Engineer: What surface does this binder cover on its target, an HNH endonuclease from Staphylococcaceae?

Target: MQIKKRCNKQGCREFVEDVSQAYCEEHKGHTNKQYNQFRETYNKEYVSFYKSTAWRKKRKQALRRDEYICRRCKDEFGLITIATLVDHIQPSKIAWELRLDIDNLQAMCDECHAIKTAEDKIKYNL

Starting binder: DPNRIDFRSPAEEEPLEEAIASLRRIRARIIAAGGGSPLAKENLRRTARQIEELLEIWEALNQ

Computed backbone of the complex, before any changes:
């Protein structure tokens, strides 16, 4: 028994002969263009934010507030660990309006960030 | 990674200098405090090594 795959064009009900292809013969040149355009628009705003001067200033402000140490290491374990990044407490993808709110930022080390990233995936179904 | 501190970037030299100043103060407090649990002592040794590595980066950028 062979598994058949549907054409990925929105509203198309045709099957593709080669499961490695996303589109039927009629839409073969489409290649997820509409989905890629939506994703590219969203990603543009997201990428533009992280390149912005506003983000860099807030990142620096959060680092200074946290004295360049990982807040989670200090608050949860009583340890002093050098921060390597600034993380959003609520991810920017979840709470876009809080992306520049310093109370939604914290300095973190790589280890704590990896743990939080895994926790966020479960919590927010990412 | 836009979240990550780029200690090697000339455009971020100010954050590196401020980080070094903060870490020197933290290192001085660690040395003055002494003592602690085995976990705290191991943490302090790791942090001191990280401070030394950041100082080497800073010195290399300013030569």
């Amino acid at each position: 028994m062979q598994i058949k795959k549907r054409c990925n064009k929105q509203g198309c009900r045709e099957f593709v002969e080669d499961v490695s292809q996303a589109y039927c013969e009629e839409h073969k040149g489409h290649t997820n263009k509409q989905y890629n355009q939506f994703r590219e628009t969203y990603n543009k705003e997201y990428v533009s934010f992280y390149k912005s001067t506003a983000w860099r200033k807030k990142r620096k402000q959060a680092l200074r507030r946290d004295e360049y140490i990982c807040r989670r290491c200090k608050d949860e374990f009583g340890l002093i660990t050098i921060a390597t990044l600034v993380d959003h407490i609520q991810p920017s993808k979840i709470a876009w309006e809080l992306r520049l709110d310093i109370d939604n930022l914290q300095a973190m080390c790589d280890e704590c960030h990896a743990i939080k990233t895994a926790e966020d995936k479960i919590k927010y179904n990412l | 990674d836009p979240n990550r501190i780029d200690f090697r970037s000339p455009a971020e030299e100010e954050p590196l200098e401020e980080a070094i100043a903060s870490l020197r103060r933290i290192r001085a407090r660690i040395i003055a405090a002494g003592g602690g649990s085995p976990l705290a002592k191991e943490n302090l040794r790791r942090t001191a090594r990280q401070i030394e590595e950041l100082l080497e980066i800073w010195e290399a950028l300013n030569q």

Analyst: The binder's opening loop pairs with the target strand at T84 and V86. Its first helix lies against target R64 and Y68, its second against the target loop around I80. All structures and binding outcomes here are computed, not measured.

Engineer: Taking the best design so far as the template, does F7Y/N43M/I51V hurt or help binding?

Analyst: It is predicted to hurt, and no reliable pose emerges. Binder N43 hydrogen-bonds to target I80 and T81, which methionine's side chain is ill suited to do, but without a pose the cause is uncertain.

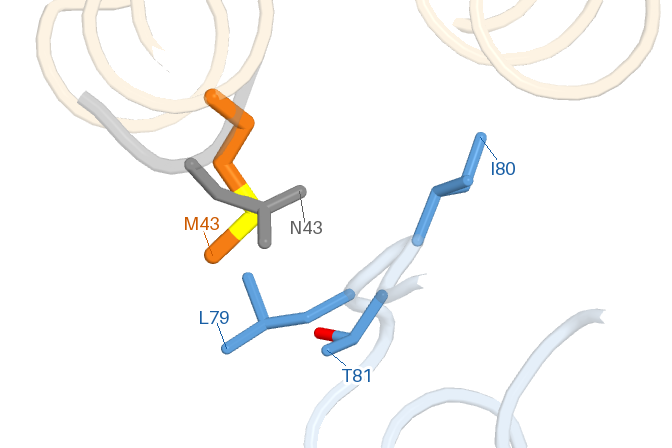
N43M laid onto the earlier pose near target L79, I80 and T81, with the old side chain gray, the new orange and the target blue. Only one of the repeated predictions is pictured each time, with dashes for its possible hydrogen bonds; the text goes by what most predictions agree on, which may be fewer bonds.

Engineer: Would you expect R46F/E56R to help engagement?

Analyst: Yes, it should help greatly, and this becomes the template. In the second helix, F46 rests against target I80 and T81, where arginine had no stable contact. Position 56 touches nothing either way. Binder E18 also gains a hydrogen bond to target Y68, though N43 loses its bond to T81. Neither replacement can take sole credit.

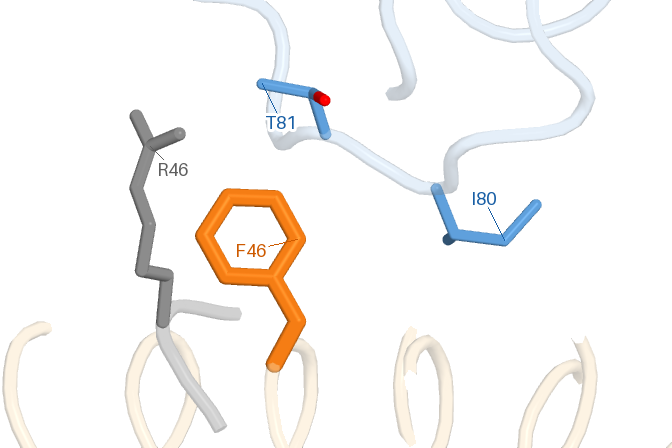
R46F beside target I80 and T81.

Engineer: Does I5V/P15A/F46R keep, gain or lose binding?

Analyst: It likely gains, and is carried forward. Binder V5 keeps its backbone pairing with target T84, and A15 sits on Y68 as proline did. The restored R46 now touches target L79 and hydrogen-bonds to I80's backbone and T81, so phenylalanine is evidently dispensable.

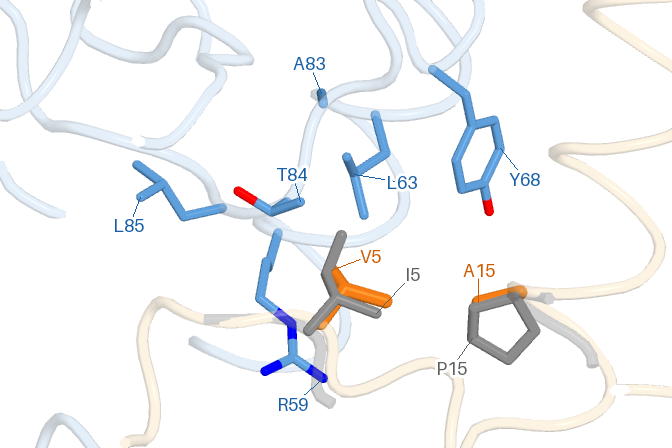
I5V and P15A near target L63, Y68 and T84.

Engineer: True or false: I26V/N43I makes a weaker binder.

Analyst: True, as modelled. The shorter V26 loses target I69, and I43 gives up asparagine's hydrogen bonds to the target backbone at G78 and I80. Exposed loop backbone probably prefers a polar partner.

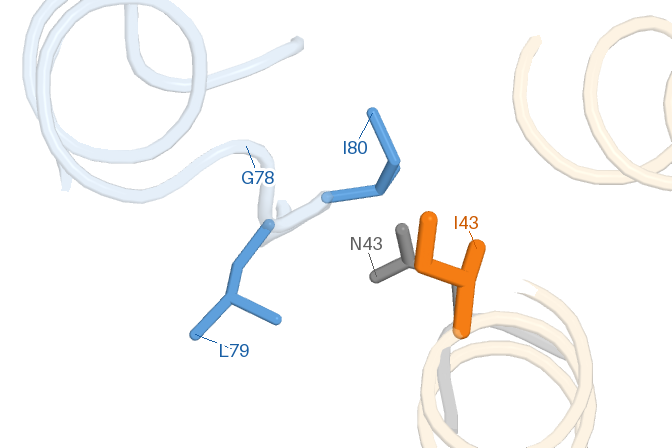
N43I beside target G78, L79 and I80.

Engineer: Does E12W/E14Q strengthen or weaken the complex?

Analyst: Neither, in the prediction, so the template stays. W12 trades a salt bridge with target R59 for packing against R59 and L63, while Q14 loses the bridges to K60 and R64. Those charge pairs look expendable, unless the new packing compensates.

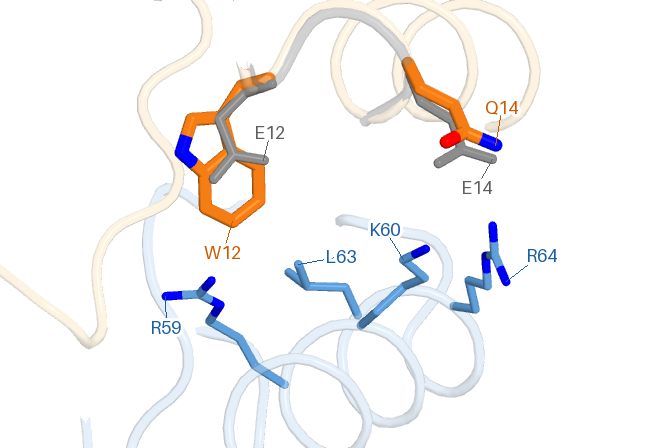
E12W and E14Q near target R59, K60, L63 and R64.

Engineer: Is the interaction likely to be reinforced by A15R/E18M/N43S?

Analyst: No, likely undermined severely. R15 brings positive charge near target R59. M18 loses glutamate's salt bridge to R64 and hydrogen bond to Y68, and S43 bonds to I80 but no longer to G78. Any of these could contribute.

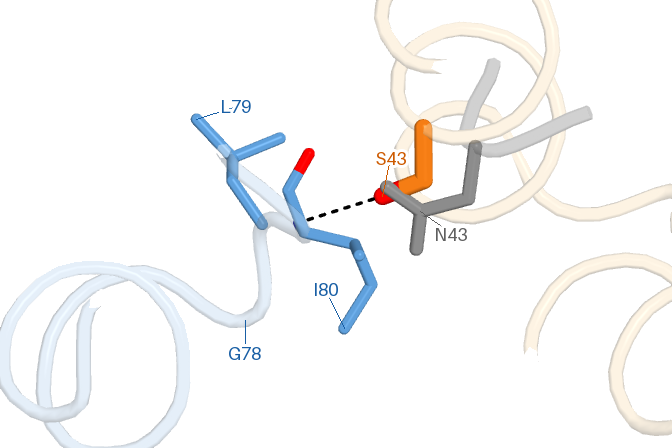
N43S beside target G78, L79 and I80.

Engineer: Does R4D/V5I hurt or help?

Analyst: Neither, by the computed result. D4 replaces a salt bridge to target D110 with like charges side by side, while I5 adds packing on T84 and L85. Both keep their backbone hydrogen bonds, which may matter more in this loop.

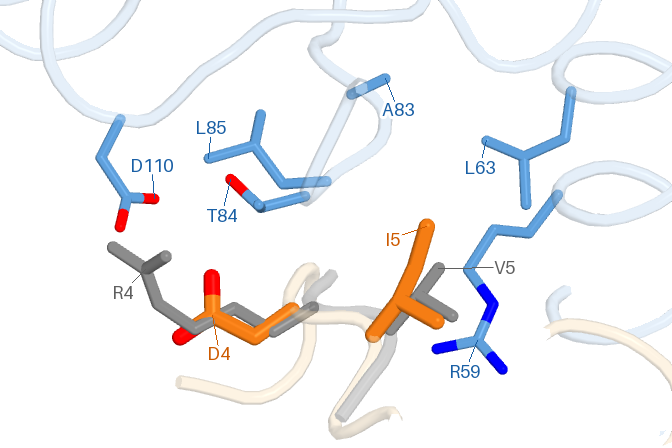
R4D and V5I near target L63, T84, L85 and D110.

Engineer: Would you expect A15L/A19V/L23Y to help?

Analyst: No, it should hinder engagement badly. L15 and V19 touch more of the target, but Y23 loses leucine's contact with target I82, and binder N43 loses its bond to G78. Extra bulk on the first helix may unseat the binder.

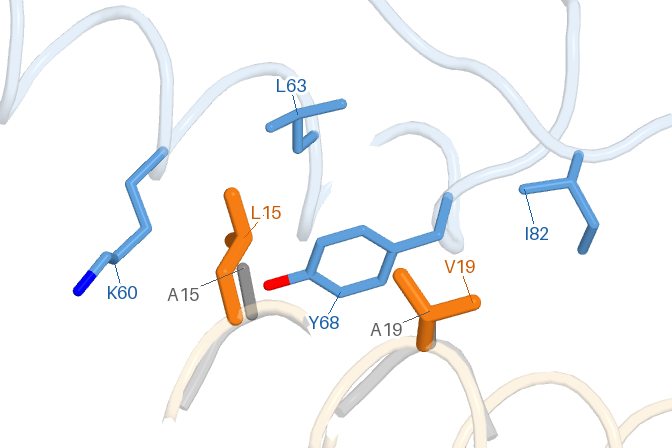
A15L and A19V near target K60, L63, Y68 and I82.

Engineer: Does N3L/R4Y/N43V keep, gain or lose binding?

Analyst: It likely loses. L3 adds contact with target Y50, and Y4 trades its salt bridge for packing on T84, L85 and D110. V43, however, cannot hydrogen-bond to the target loop, making it a plausible cause.

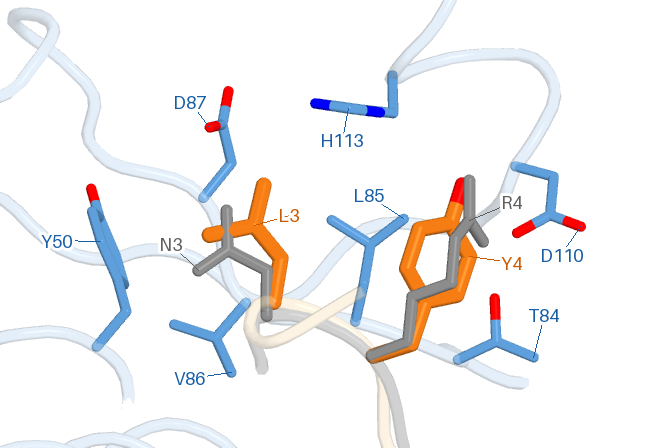
N3L and R4Y near target Y50, T84, L85 and D110.

Engineer: True or false: N3G/L39M/E59L makes a weaker binder.

Analyst: False; predicted binding barely shifts. G3 pairs with target V86 through its backbone, needing no side chain. M39 touches target L79 instead of G78, and binder position 59 stays off the interface.

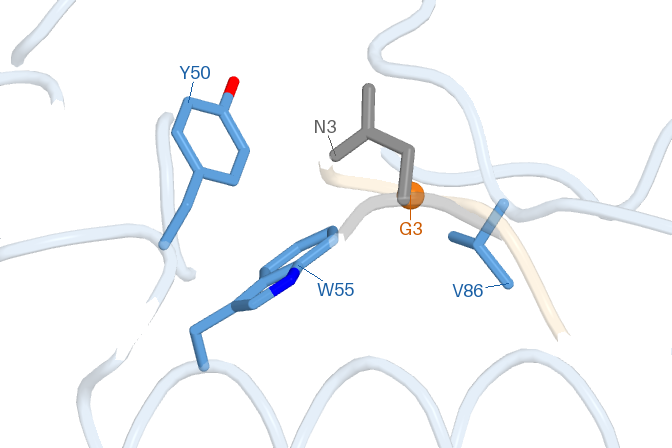
N3G near target Y50, W55 and V86.

Engineer: Does R4K/E14K strengthen or weaken the complex?

Analyst: It is expected to do neither. K4 preserves the salt bridge to target D110. K14 gives up its bridges and sits near the positive R64, suggesting that charge matters little at binder position 14.

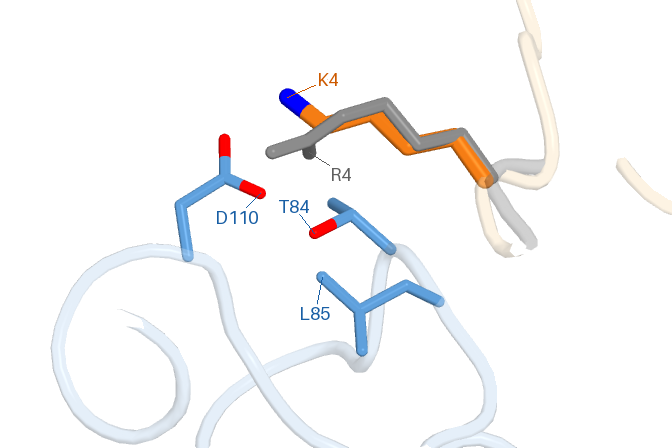
R4K near target T84, L85 and D110.

Engineer: Is the interaction reinforced by R27Y/E59R?

Analyst: No, likely left as is. Neither binder position makes lasting contact with the target, before or after.

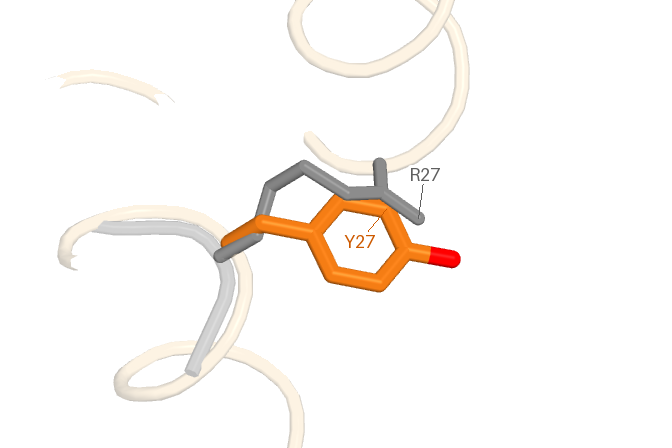
R27Y, with no target residue close enough to draw.

Engineer: Does L23F/R46K hurt or help?

Analyst: It is predicted to hurt greatly. F23 touches target I80 instead of I82, and K46 loses arginine's hold on the target loop. As with tyrosine, a ring at binder position 23 may fit poorly, though the lysine could share the blame.

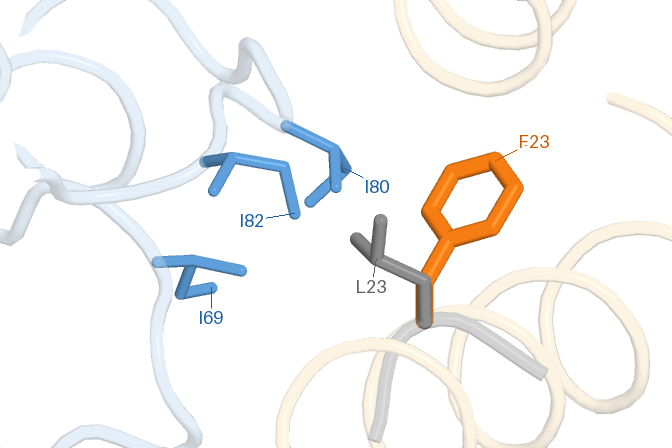
L23F near target I69, I80 and I82.

Engineer: Would you expect V5I/A15P/R56K to help?

Analyst: No, it should hinder engagement sharply. I5 adds packing on the target strand and was tolerated alongside R4D. P15 loses target Y68 and only grazes R64, perhaps because proline alters the start of the helix. Position 56 still touches nothing, so contacts cannot reveal its role.

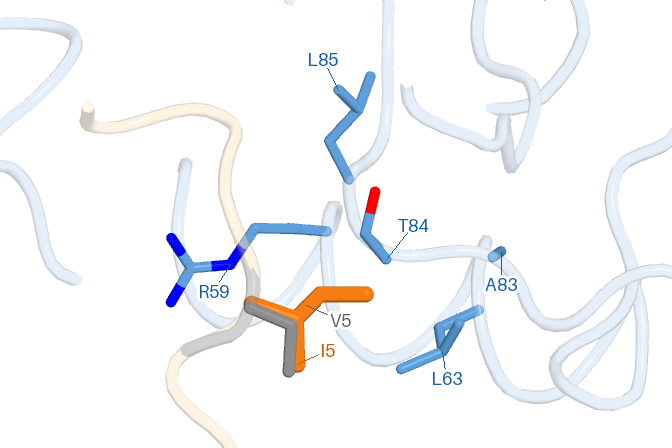
V5I near target L63, T84 and L85.

Engineer: Does L39N/R46L keep, gain or lose binding?

Analyst: It likely keeps it. L46 only brushes the target loop, giving up arginine's hydrogen bonds, while N39 makes new ones to the backbone of target F77 and G78. The changes may offset each other.

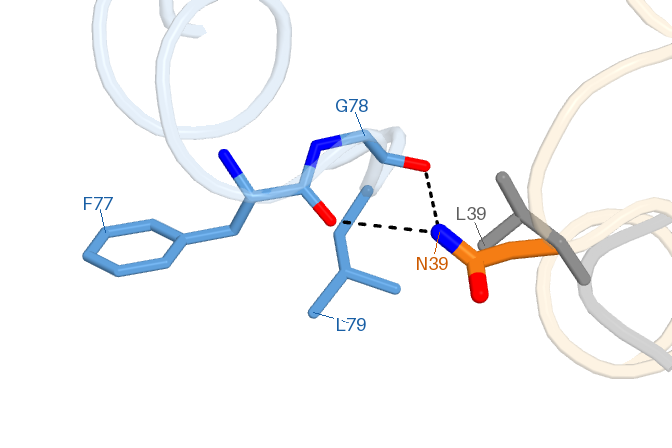
L39N beside target F77, G78 and L79.

Engineer: True or false: F7R/E18K makes a weaker binder.

Analyst: True, far weaker as modelled, and the pose changes. R7 loses phenylalanine's contact with target I82. K18 leaves R64 and Y68 and merely skims A114. Repulsion from target R64 is a plausible contributor.

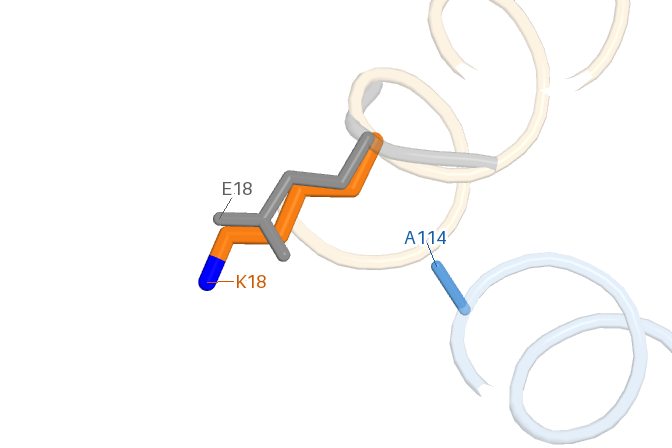
E18K near target A114, with the old binder laid onto the new pose.

Engineer: Which design comes out best overall?

Analyst: The template from the third step, carrying I5V/P15A/E56R relative to the start. Its predicted binding is far better, and its modelled interface is confident.

Final binder: DPNRVDFRSPAEEEALEEAIASLRRIRARIIAAGGGSPLAKENLRRTARQIEELLRIWEALNQ

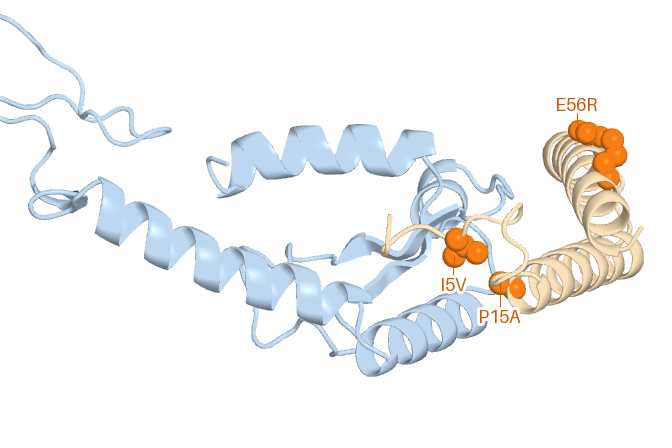
The final complex, with the target pale blue, the binder pale orange and the side chains changed by I5V/P15A/E56R as orange spheres.

Engineer: What does this target want from a binder?

Analyst: The predictions favor backbone pairing from binder positions 3 and 5 to target V86 and T84, with latitude in the side chains. They favor small residues at 15 and 19 against target Y68, and glutamate at 18 for R64 and Y68. Binder F7, L23 and I26 supply nonpolar cover for target I69, I80 and I82. The target's loop backbone suits asparagine at 43, supported by arginine at 46 or perhaps asparagine at 39.

Charge at binder 4 and 14 seems negotiable. The predictions disfavor bulk or proline at 15, rings at 23, and giving up E18 or N43. Because replacements always come in groups, each of these preferences is an inference.